# Substitutions in a minibinder against an alveolate dUTPase

The target is deoxyuridine 5'-triphosphate nucleotidohydrolase (dUTPase) from Alveolata: MLLRVQALTPEVRAMYAEHGHYHEGDSGVDLFVVQDQEIQPGETAFVKLGIKATAYTPANGESGEKNVSWLIMPRSSISKTPLRLANSVGLIDAGYRGEIMAAVDNIKTVPHTLKKGDRIVQAVAFSGEGITLELVDELNKTARGEGGFGSTTAPVGKGCPVEEPELKKPKNDATNENEVPTAVAASS

The starting design is a 94-residue minibinder: GDEDDEEAEPSQLFVKSAEPKGGILYIKAYGIYENEETGENEIEKIDTAVDASPEQIQIVKEAEGDEADRNLLSIARLLKFGKLLAKYRNRILN

Structure prediction before any mutation:
């Protein structure tokens, strides 16, 4: 399985570039914690991994590749911490273009601090096949165009409708204090 | 498809629990998706029930083992359910 990785910062890119010498055909590719984060006992935390990533398999013959779903799994080293992945595995949809995150639970009674550069999770194919990691500058240019994060130009605000300050809904919903702006968004 | 139904929003899915009762699988999970306008991740708690095949039920039961290798394999199979669940949820939203 080919894993194309876009690092969100130059620092994160350097982390993956130094580890770009993982053994080809390894069934797991380590992913990095990119900022220090303290996780309290009983907390479910969402850990940023500082990358966007998409996975591909050969479609059939030559020029084709198929965008596929893939897995985030714990590394064995997580067992040395009070942390566990939330029920141990994450599914990444083929079309997901957001930052890759890990959901972890602190199942012990002491706080745990994840440190930048820690490796608690790995990328895995559904079949357990070997993985090749490719660092890319921009994910959507290679996968399926510009759609990922509000298009490639979103950081500059161009092409984003948000230039028209569509008010933050939470700003005025509370005019009557009856806003339960919650939940419903769960079904998008 | 209806209003916001054009397509399932691609996500990350972390299955928190999958509990079999009869032919029904009760699933709790976290879905993570990108808000395309802000570029920020949004987290969704998922609490749902789906019909499950005997094979899907067996995968979930195998995840309850104490052995590390068996647990990893069962969890990978459970995530196939999570992916199926996500697609099922998206069809309902249509």
């Amino acid at each position: 399985m080919l894993l194309r990785v876009q690092a969100l910062t130059p620092e994160v890119r350097a982390m993956y570039a130094e580890h770009g010498h993982y053994h080809e055909g390894d069934s797991g590719v380590d992913l990095f914690v990119v900022q220090d984060q303290e996780i309290q006992p009983g907390e479910t935390a969402f850990v940023k991994l500082g990358i966007k990533a998409t996975a591909y398999t050969p479609a059939n013959g030559e020029s084709g590749e198929k965008n596929v779903s893939w897995l985030i799994m714990p590394r064995s080293s997580i067992s040395k911490t009070p942390l566990r992945l939330a029920n141990s595995v994450g599914l990444i949809d083929a079309g997901y273009r957001g930052e890759i995150m890990a959901a972890v639970d602190n199942i012990k009674t002491v706080p745990h601090t994840l440190k930048k550069g820690d490796r608690i999770v790995q990328a895995v194919a559904f079949s357990g096949e070997g993985i090749t990691l490719e660092l890319v500058d921009e994910l959507n240019k290679t996968a399926r165009g510009e759609g990922g994060f509000g298009s490639t130009t979103a950081p500059v605000g161009k092409g984003c409708p948000v230039e028209e300050p569509e008010l933050k809904k939470p700003k005025n919903d509370a005019t009557n204090e009856n806003e339960v702006p919650t939940a419903v968004a769960a079904s998008s | 498809g209806d209003e916001d139904d054009e397509e399932a929003e691609p996500s990350q899915l972390f299955v928190k629990s999958a509990e079999p009762k009869g032919g029904i699988l009760y699933i709790k999970a976290y879905g993570i998706y990108e808000n395309e306008e802000t570029g920020e991740n949004e987290i969704e708690k998922i609490d749902t029930a789906v019909d499950a095949s005997p094979e899907q039920i067996q995968i979930v039961k195998e995840a309850e083992g104490d052995e590390a290798d068996r647990n990893l394999l069962s969890i990978a199979r459970l995530l196939k359910f999570g992916k199926l669940l996500a697609k099922y949820r998206n069809r309902i939203l249509n």

The site spans several target strands and their loops. The binder's first strand pairs with the backbone of target Leu91, beside a largely nonpolar surface that includes Leu85, Val89 and Ala103. Its second and third strands cover target Phe46 and Met101, while its second helix reaches target Leu71 and Phe126. All structures and outcomes here are computed predictions, untested by experiment.

Each trial alters binder residues in the running best, initially the starting design.

## Trial 1: proline 10 to tyrosine

Predicted binding under this substitution is severely impaired. Binder Pro10, in a loop, rests against target Gly95 and Tyr96, whereas the variant cannot be placed reliably. The loop may depend on proline's compact, rigid ring.

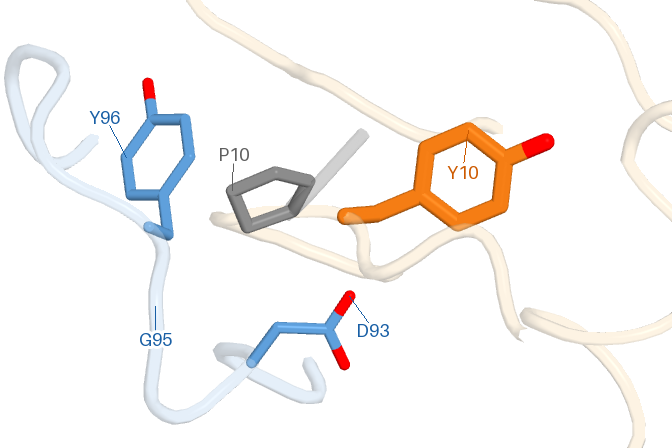
Proline 10 to tyrosine, overlaid on the earlier pose, with the old side chain gray, the new one orange, and target Asp93, Gly95 and Tyr96 blue. These views use one predicted model apiece and draw its polar contacts as dashes; the text counts only contacts that most of the models share.

## Trial 2: glutamine 12 to tyrosine, isoleucine 43 to leucine, leucine 93 to serine

This combination amounts to a large downgrade in predicted binding. Binder Gln12, on the first strand, hydrogen bonds to target Tyr96 and the backbone of Glu99 and Met101. Binder Ile43 contacts target Phe46, while binder Leu93 has no consistent partner. Tyrosine may be unable to reproduce the amide's bonds, but the pose is uncertain and no substitution is isolated.

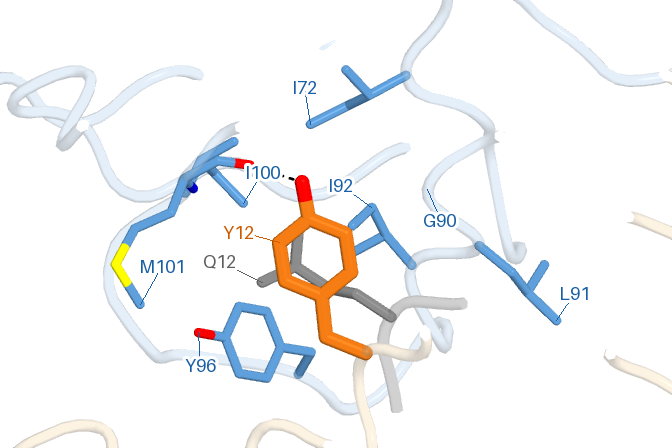
Glutamine 12 to tyrosine, with target Ile92, Tyr96, Ile100 and Met101.

## Trial 3: leucine 13 to valine, lysine 80 to valine, leucine 93 to tyrosine

The computed effect of these substitutions on binding is unfavorable. Beforehand, binder Leu13 pairs with the backbone of target Leu91, and binder Lys80 lies against target Phe126. Valine could keep that backbone bond, and without a dependable pose the contacts leave the loss unexplained.

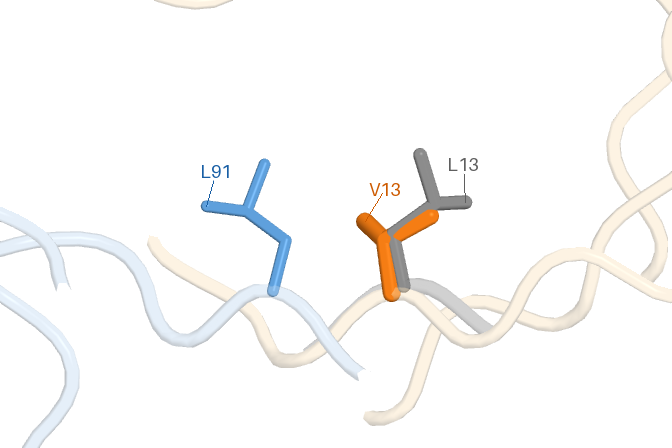
Leucine 13 to valine, with target Leu91.

## Trial 4: isoleucine 43 to asparagine

This substitution is predicted to strongly disfavor complex formation. Binder Ile43, on the third strand, covers target Phe46, and the variant has no well-defined placement. A polar amide is presumably a poor partner for that aromatic ring.

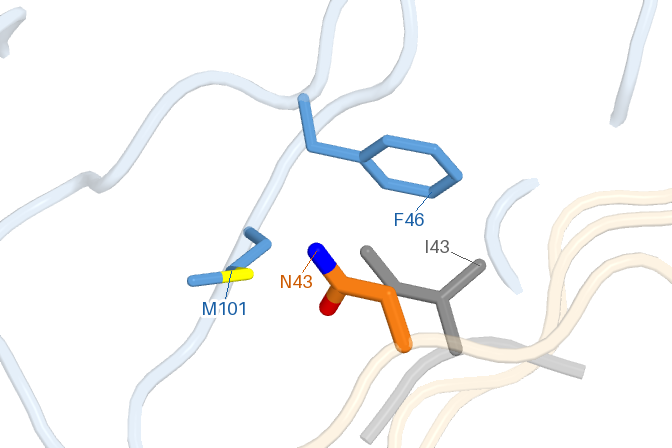
Isoleucine 43 to asparagine, with target Phe46 and Met101.

## Trial 5: serine 11 to glycine

With glycine present, the binder's hold is expected to stay about the same. This loop position loses its side-chain hydrogen bond to target Asp93 but keeps both bonds made by its backbone, suggesting that the hydroxyl is dispensable. As the pose shifts, binder Gln12 loses its bonds to target Tyr96 and Glu99, and binder Phe14 leaves target Leu85. The substitution is not kept.

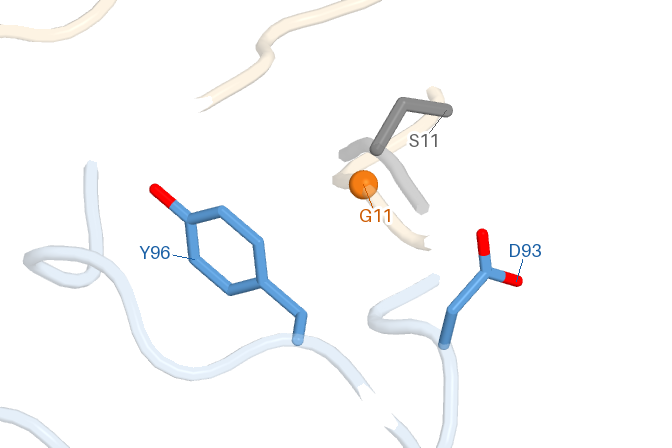
Serine 11 to glycine, with target Asp93 and Tyr96.

## Trial 6: phenylalanine 14 to lysine

Modelled binding under this substitution is greatly impaired. Binder Phe14 projects from the first strand onto target Leu85, Val89, Gly90 and Met101 through Ala103. The variant yields no credible pose, plausibly because burying a charge on this nonpolar surface is costly.

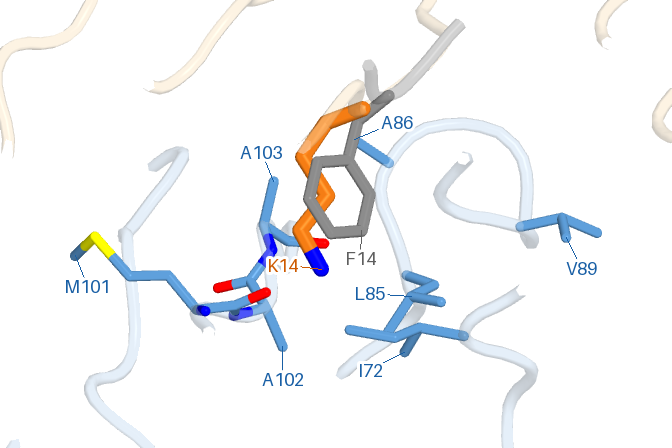
Phenylalanine 14 to lysine, overlaid on the earlier pose, with target Leu85, Val89 and Ala103.

## Trial 7: phenylalanine 14 to isoleucine, alanine 76 to threonine, leucine 79 to isoleucine

Together these represent a major downgrade in predicted binding. On the second helix, binder Ala76 only grazes target Leu71 and Phe126, while binder Leu79 contacts target Leu71 and Val89 through Leu91. The new contacts are unresolved. Losing the ring at position 14 could matter, as could placing two β-branched residues in a helix.

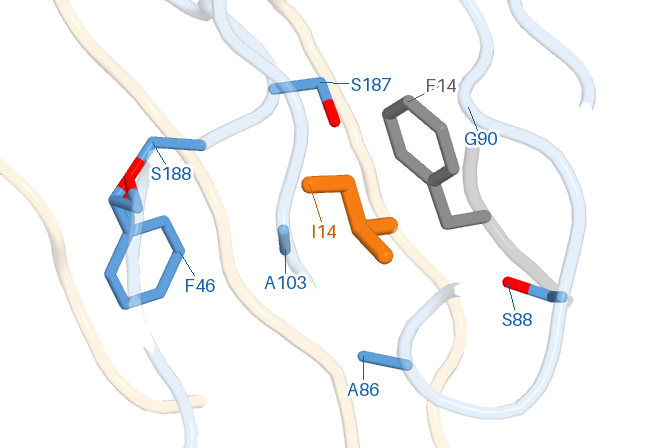
Phenylalanine 14 to isoleucine, with target Phe46, Gly90 and Ala103.

## Trial 8: leucine 79 to methionine

The computed effect of methionine on binding is essentially null. In a shifted pose, binder Met79 only brushes target Val89 and Leu91, and binder Ile75 leaves target Val89. Binder Ala76 settles against target Leu71, perhaps compensating. The starting design remains the running best.

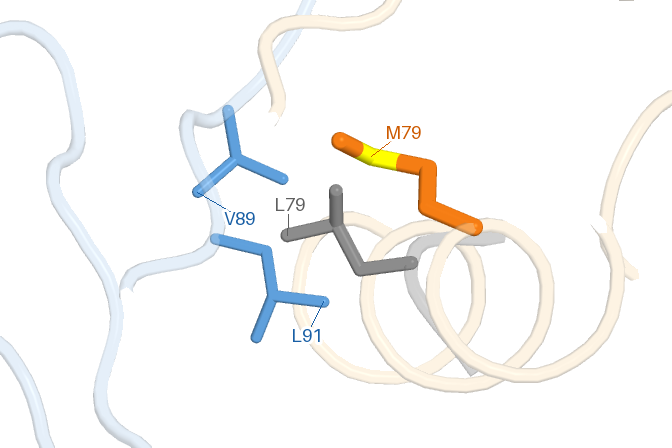
Leucine 79 to methionine, with the old binder overlaid on the new pose beside target Val89 and Leu91.

## Trial 9: glutamine 12 to tryptophan, glutamate 36 to histidine, isoleucine 43 to glutamate

This set is expected to strongly disfavor complex formation. Binder Glu36 has no stable target contact to lose, and the variant's placement is unreliable. Tryptophan may disrupt the hydrogen bonds of binder Gln12, and glutamate would bring a charge to target Phe46, but these effects cannot be separated.

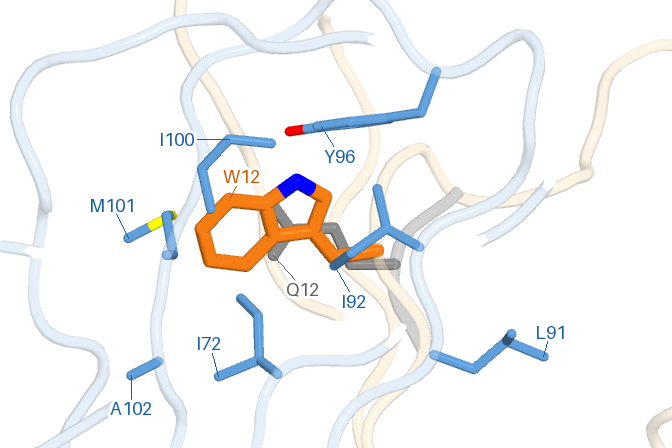
Glutamine 12 to tryptophan, overlaid on the earlier pose, with target Ile92, Tyr96 and Ile100.

## Trial 10: proline 10 to serine, isoleucine 43 to leucine, glutamate 44 to tryptophan

With these substitutions, the binder's hold is predicted to loosen greatly. Binder Glu44 lacks a steady partner, but the other two positions contact target Gly95, Tyr96 and Phe46. No trustworthy pose emerges; a more flexible loop and altered branching against target Phe46 are both possible causes.

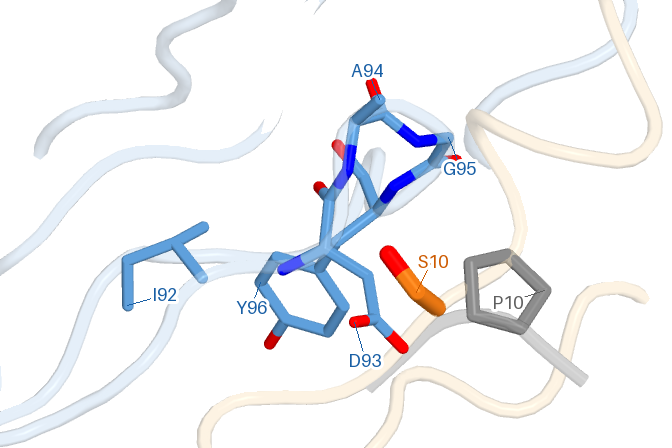
Proline 10 to serine, overlaid on the earlier pose, with target Gly95 and Tyr96.

## Trial 11: asparagine 41 to tyrosine

Predicted binding under this substitution is sharply impaired. Binder Asn41, on the third strand, hydrogen bonds to target Tyr96 and the Glu99 backbone and touches Met101. The variant cannot be positioned with confidence, perhaps because a bulky ring fits poorly where the short amide bonds.

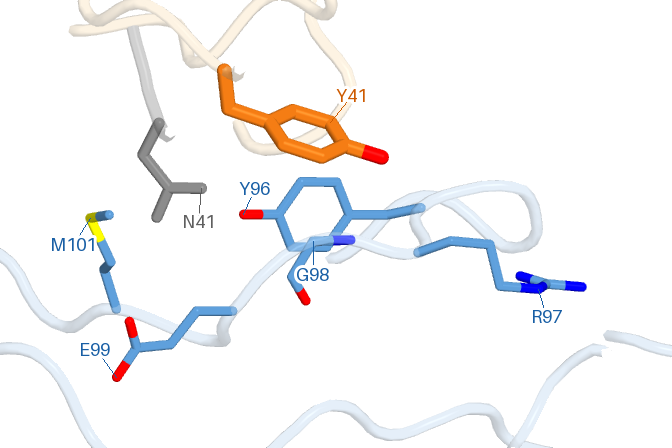
Asparagine 41 to tyrosine, with target Tyr96, Glu99 and Met101.

## Trial 12: glutamine 12 to leucine

Leucine is a downgrade in modelled binding. Although similar in size to binder Gln12, it cannot make side-chain hydrogen bonds to target Tyr96, Glu99 or Met101. The pose is uncertain, but the result suggests that nonpolar packing does not replace the amide.

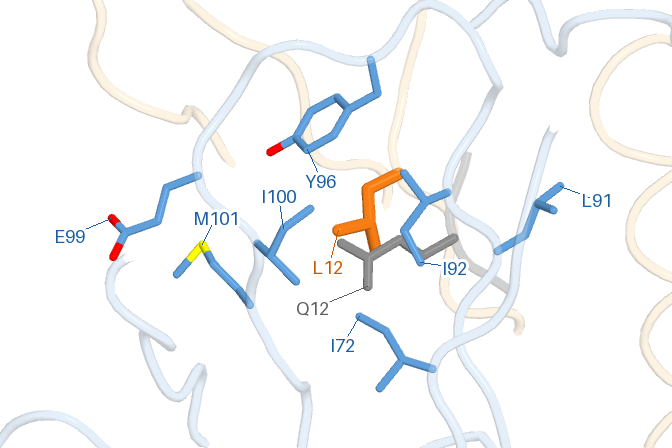
Glutamine 12 to leucine, with target Tyr96, Glu99 and Met101.

## Trial 13: valine 15 to arginine, glutamate 44 to serine, leucine 79 to phenylalanine

Their joint effect on predicted binding is highly unfavorable. The backbone of binder Val15 bonds to target Asn87, and binder Leu79 lies against the nearby target Val89. Larger residues might crowd this region, though with no reliable pose the cause remains open.

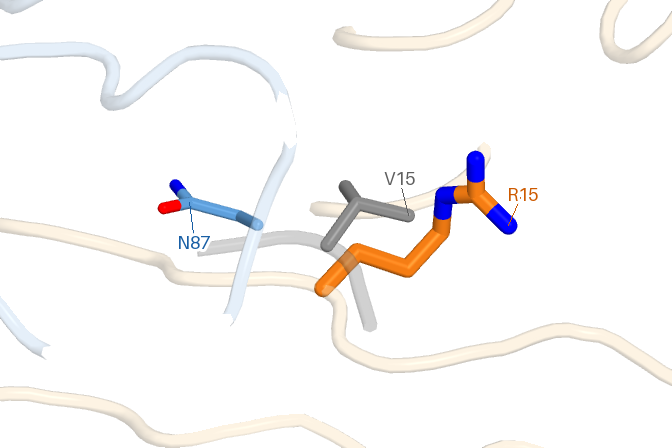
Valine 15 to arginine, with target Asn87.

## Trial 14: leucine 79 to lysine

This substitution is predicted to strongly favor complex formation. Binder residue 79 leaves target Leu71 and Val89 through Leu91 for Met73, and the pose shifts. Binder Val15 gains packing and a backbone-to-backbone hydrogen bond with target Asn87, and binder Gln12 now rests against target Met101. Binder Leu72 and Ile75 lose contact with target Met73 and Val89, respectively.

Methionine also withdraws from leucine's patch, without benefit, so withdrawal alone seems insufficient. Lysine's charged tip may encourage a placement that extends the strand pairing. This variant becomes the running best.

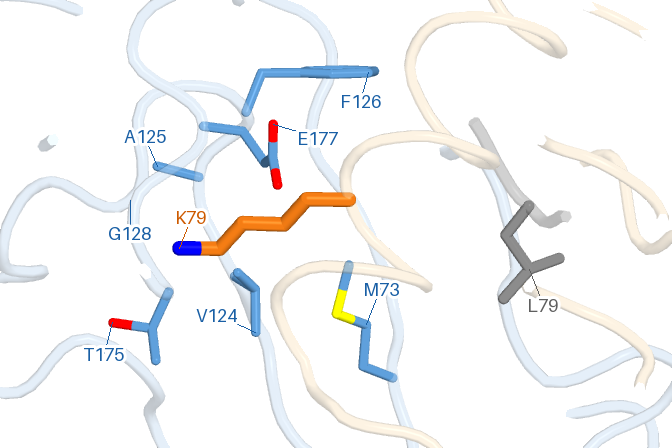
Leucine 79 to lysine, with the old binder overlaid on the new pose beside target Met73, Val124 and Phe126.

## Trial 15: glutamate 64 to phenylalanine

With phenylalanine present, the binder's hold is expected to change little. In the running best, binder Glu64, on the first helix, hydrogen bonds to target Asn87. The ring lies against that residue instead, apparently an even trade, while the pose shifts and binder Gln12 loses its packing with target Met101. Glutamate is retained.

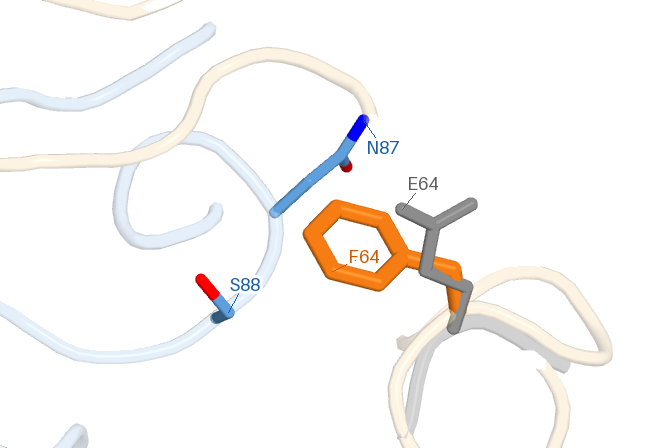
Glutamate 64 to phenylalanine, with the old binder overlaid on the new pose beside target Asn87 and Ser88.

## Trial 16: phenylalanine 14 to tryptophan, isoleucine 75 to phenylalanine, leucine 78 to arginine

Predicted binding under these substitutions is improved. Binder Trp14 keeps most of phenylalanine's contacts, gaining target Ile72 and losing Met101. Binder Phe75 retains target Met73 and also reaches Val124 and Gly128. Binder Arg78 preserves leucine's packing against target Met73, Pro74 and Ser88 and adds a hydrogen bond to the Ser88 backbone.

The pose shifts, and binder Gln12 and Lys79 lose their packing against target Met101 and Met73, respectively. Broader aromatic coverage and the new bond may both help, but no substitution can be credited alone. All three are carried forward.

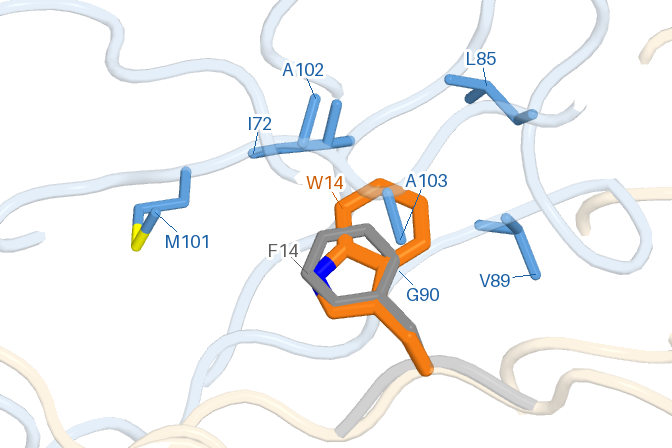
Phenylalanine 14 to tryptophan, with the old binder overlaid on the new pose beside target Ile72, Leu85 and Val89.

## The final design and the target's preferences

The overall best design carries Trp14, Phe75, Arg78 and Lys79: GDEDDEEAEPSQLWVKSAEPKGGILYIKAYGIYENEETGENEIEKIDTAVDASPEQIQIVKEAEGDEADRNLLSFARRKKFGKLLAKYRNRILN

Its interface is modelled with confidence, and its predicted binding is far better than that of the starting design.

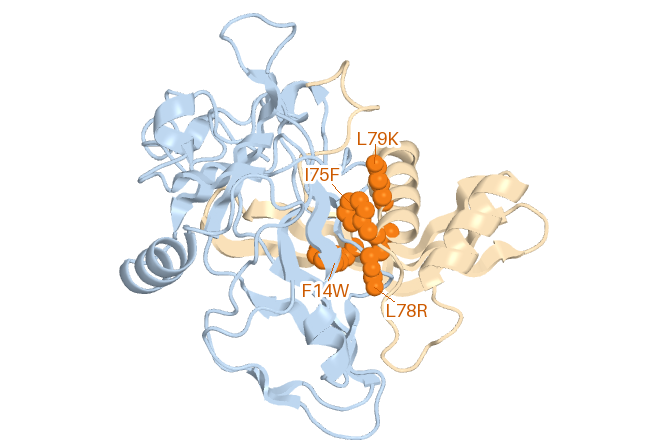
The final complex, with the target pale blue, the binder pale orange, and side chains that differ from the start as orange spheres.

The predictions favor a binder whose backbone at positions 11, 13 and 15 pairs with target Asp93, Leu91 and Asn87, with a large aromatic residue at 14 covering the nonpolar surface around target Leu85 and Val89. They favor the amides of binder Gln12 and Asn41 beside target Tyr96 and Glu99, proline at 10, and isoleucine at 43 against target Phe46.

On the second helix, they favor lysine at 79, which in the final design lies against target Phe126 and Ser127 and bonds to the Ser127 backbone. Binder Phe75 and Arg78, around target Met73, are supported only in combination with Trp14. Positions 11 and 64 tolerate the replacements tried. The changes to avoid, on these predictions, are a charge at 14, a polar residue at 43, tyrosine at 10, and nonpolar or aromatic replacements for the amides at 12 and 41.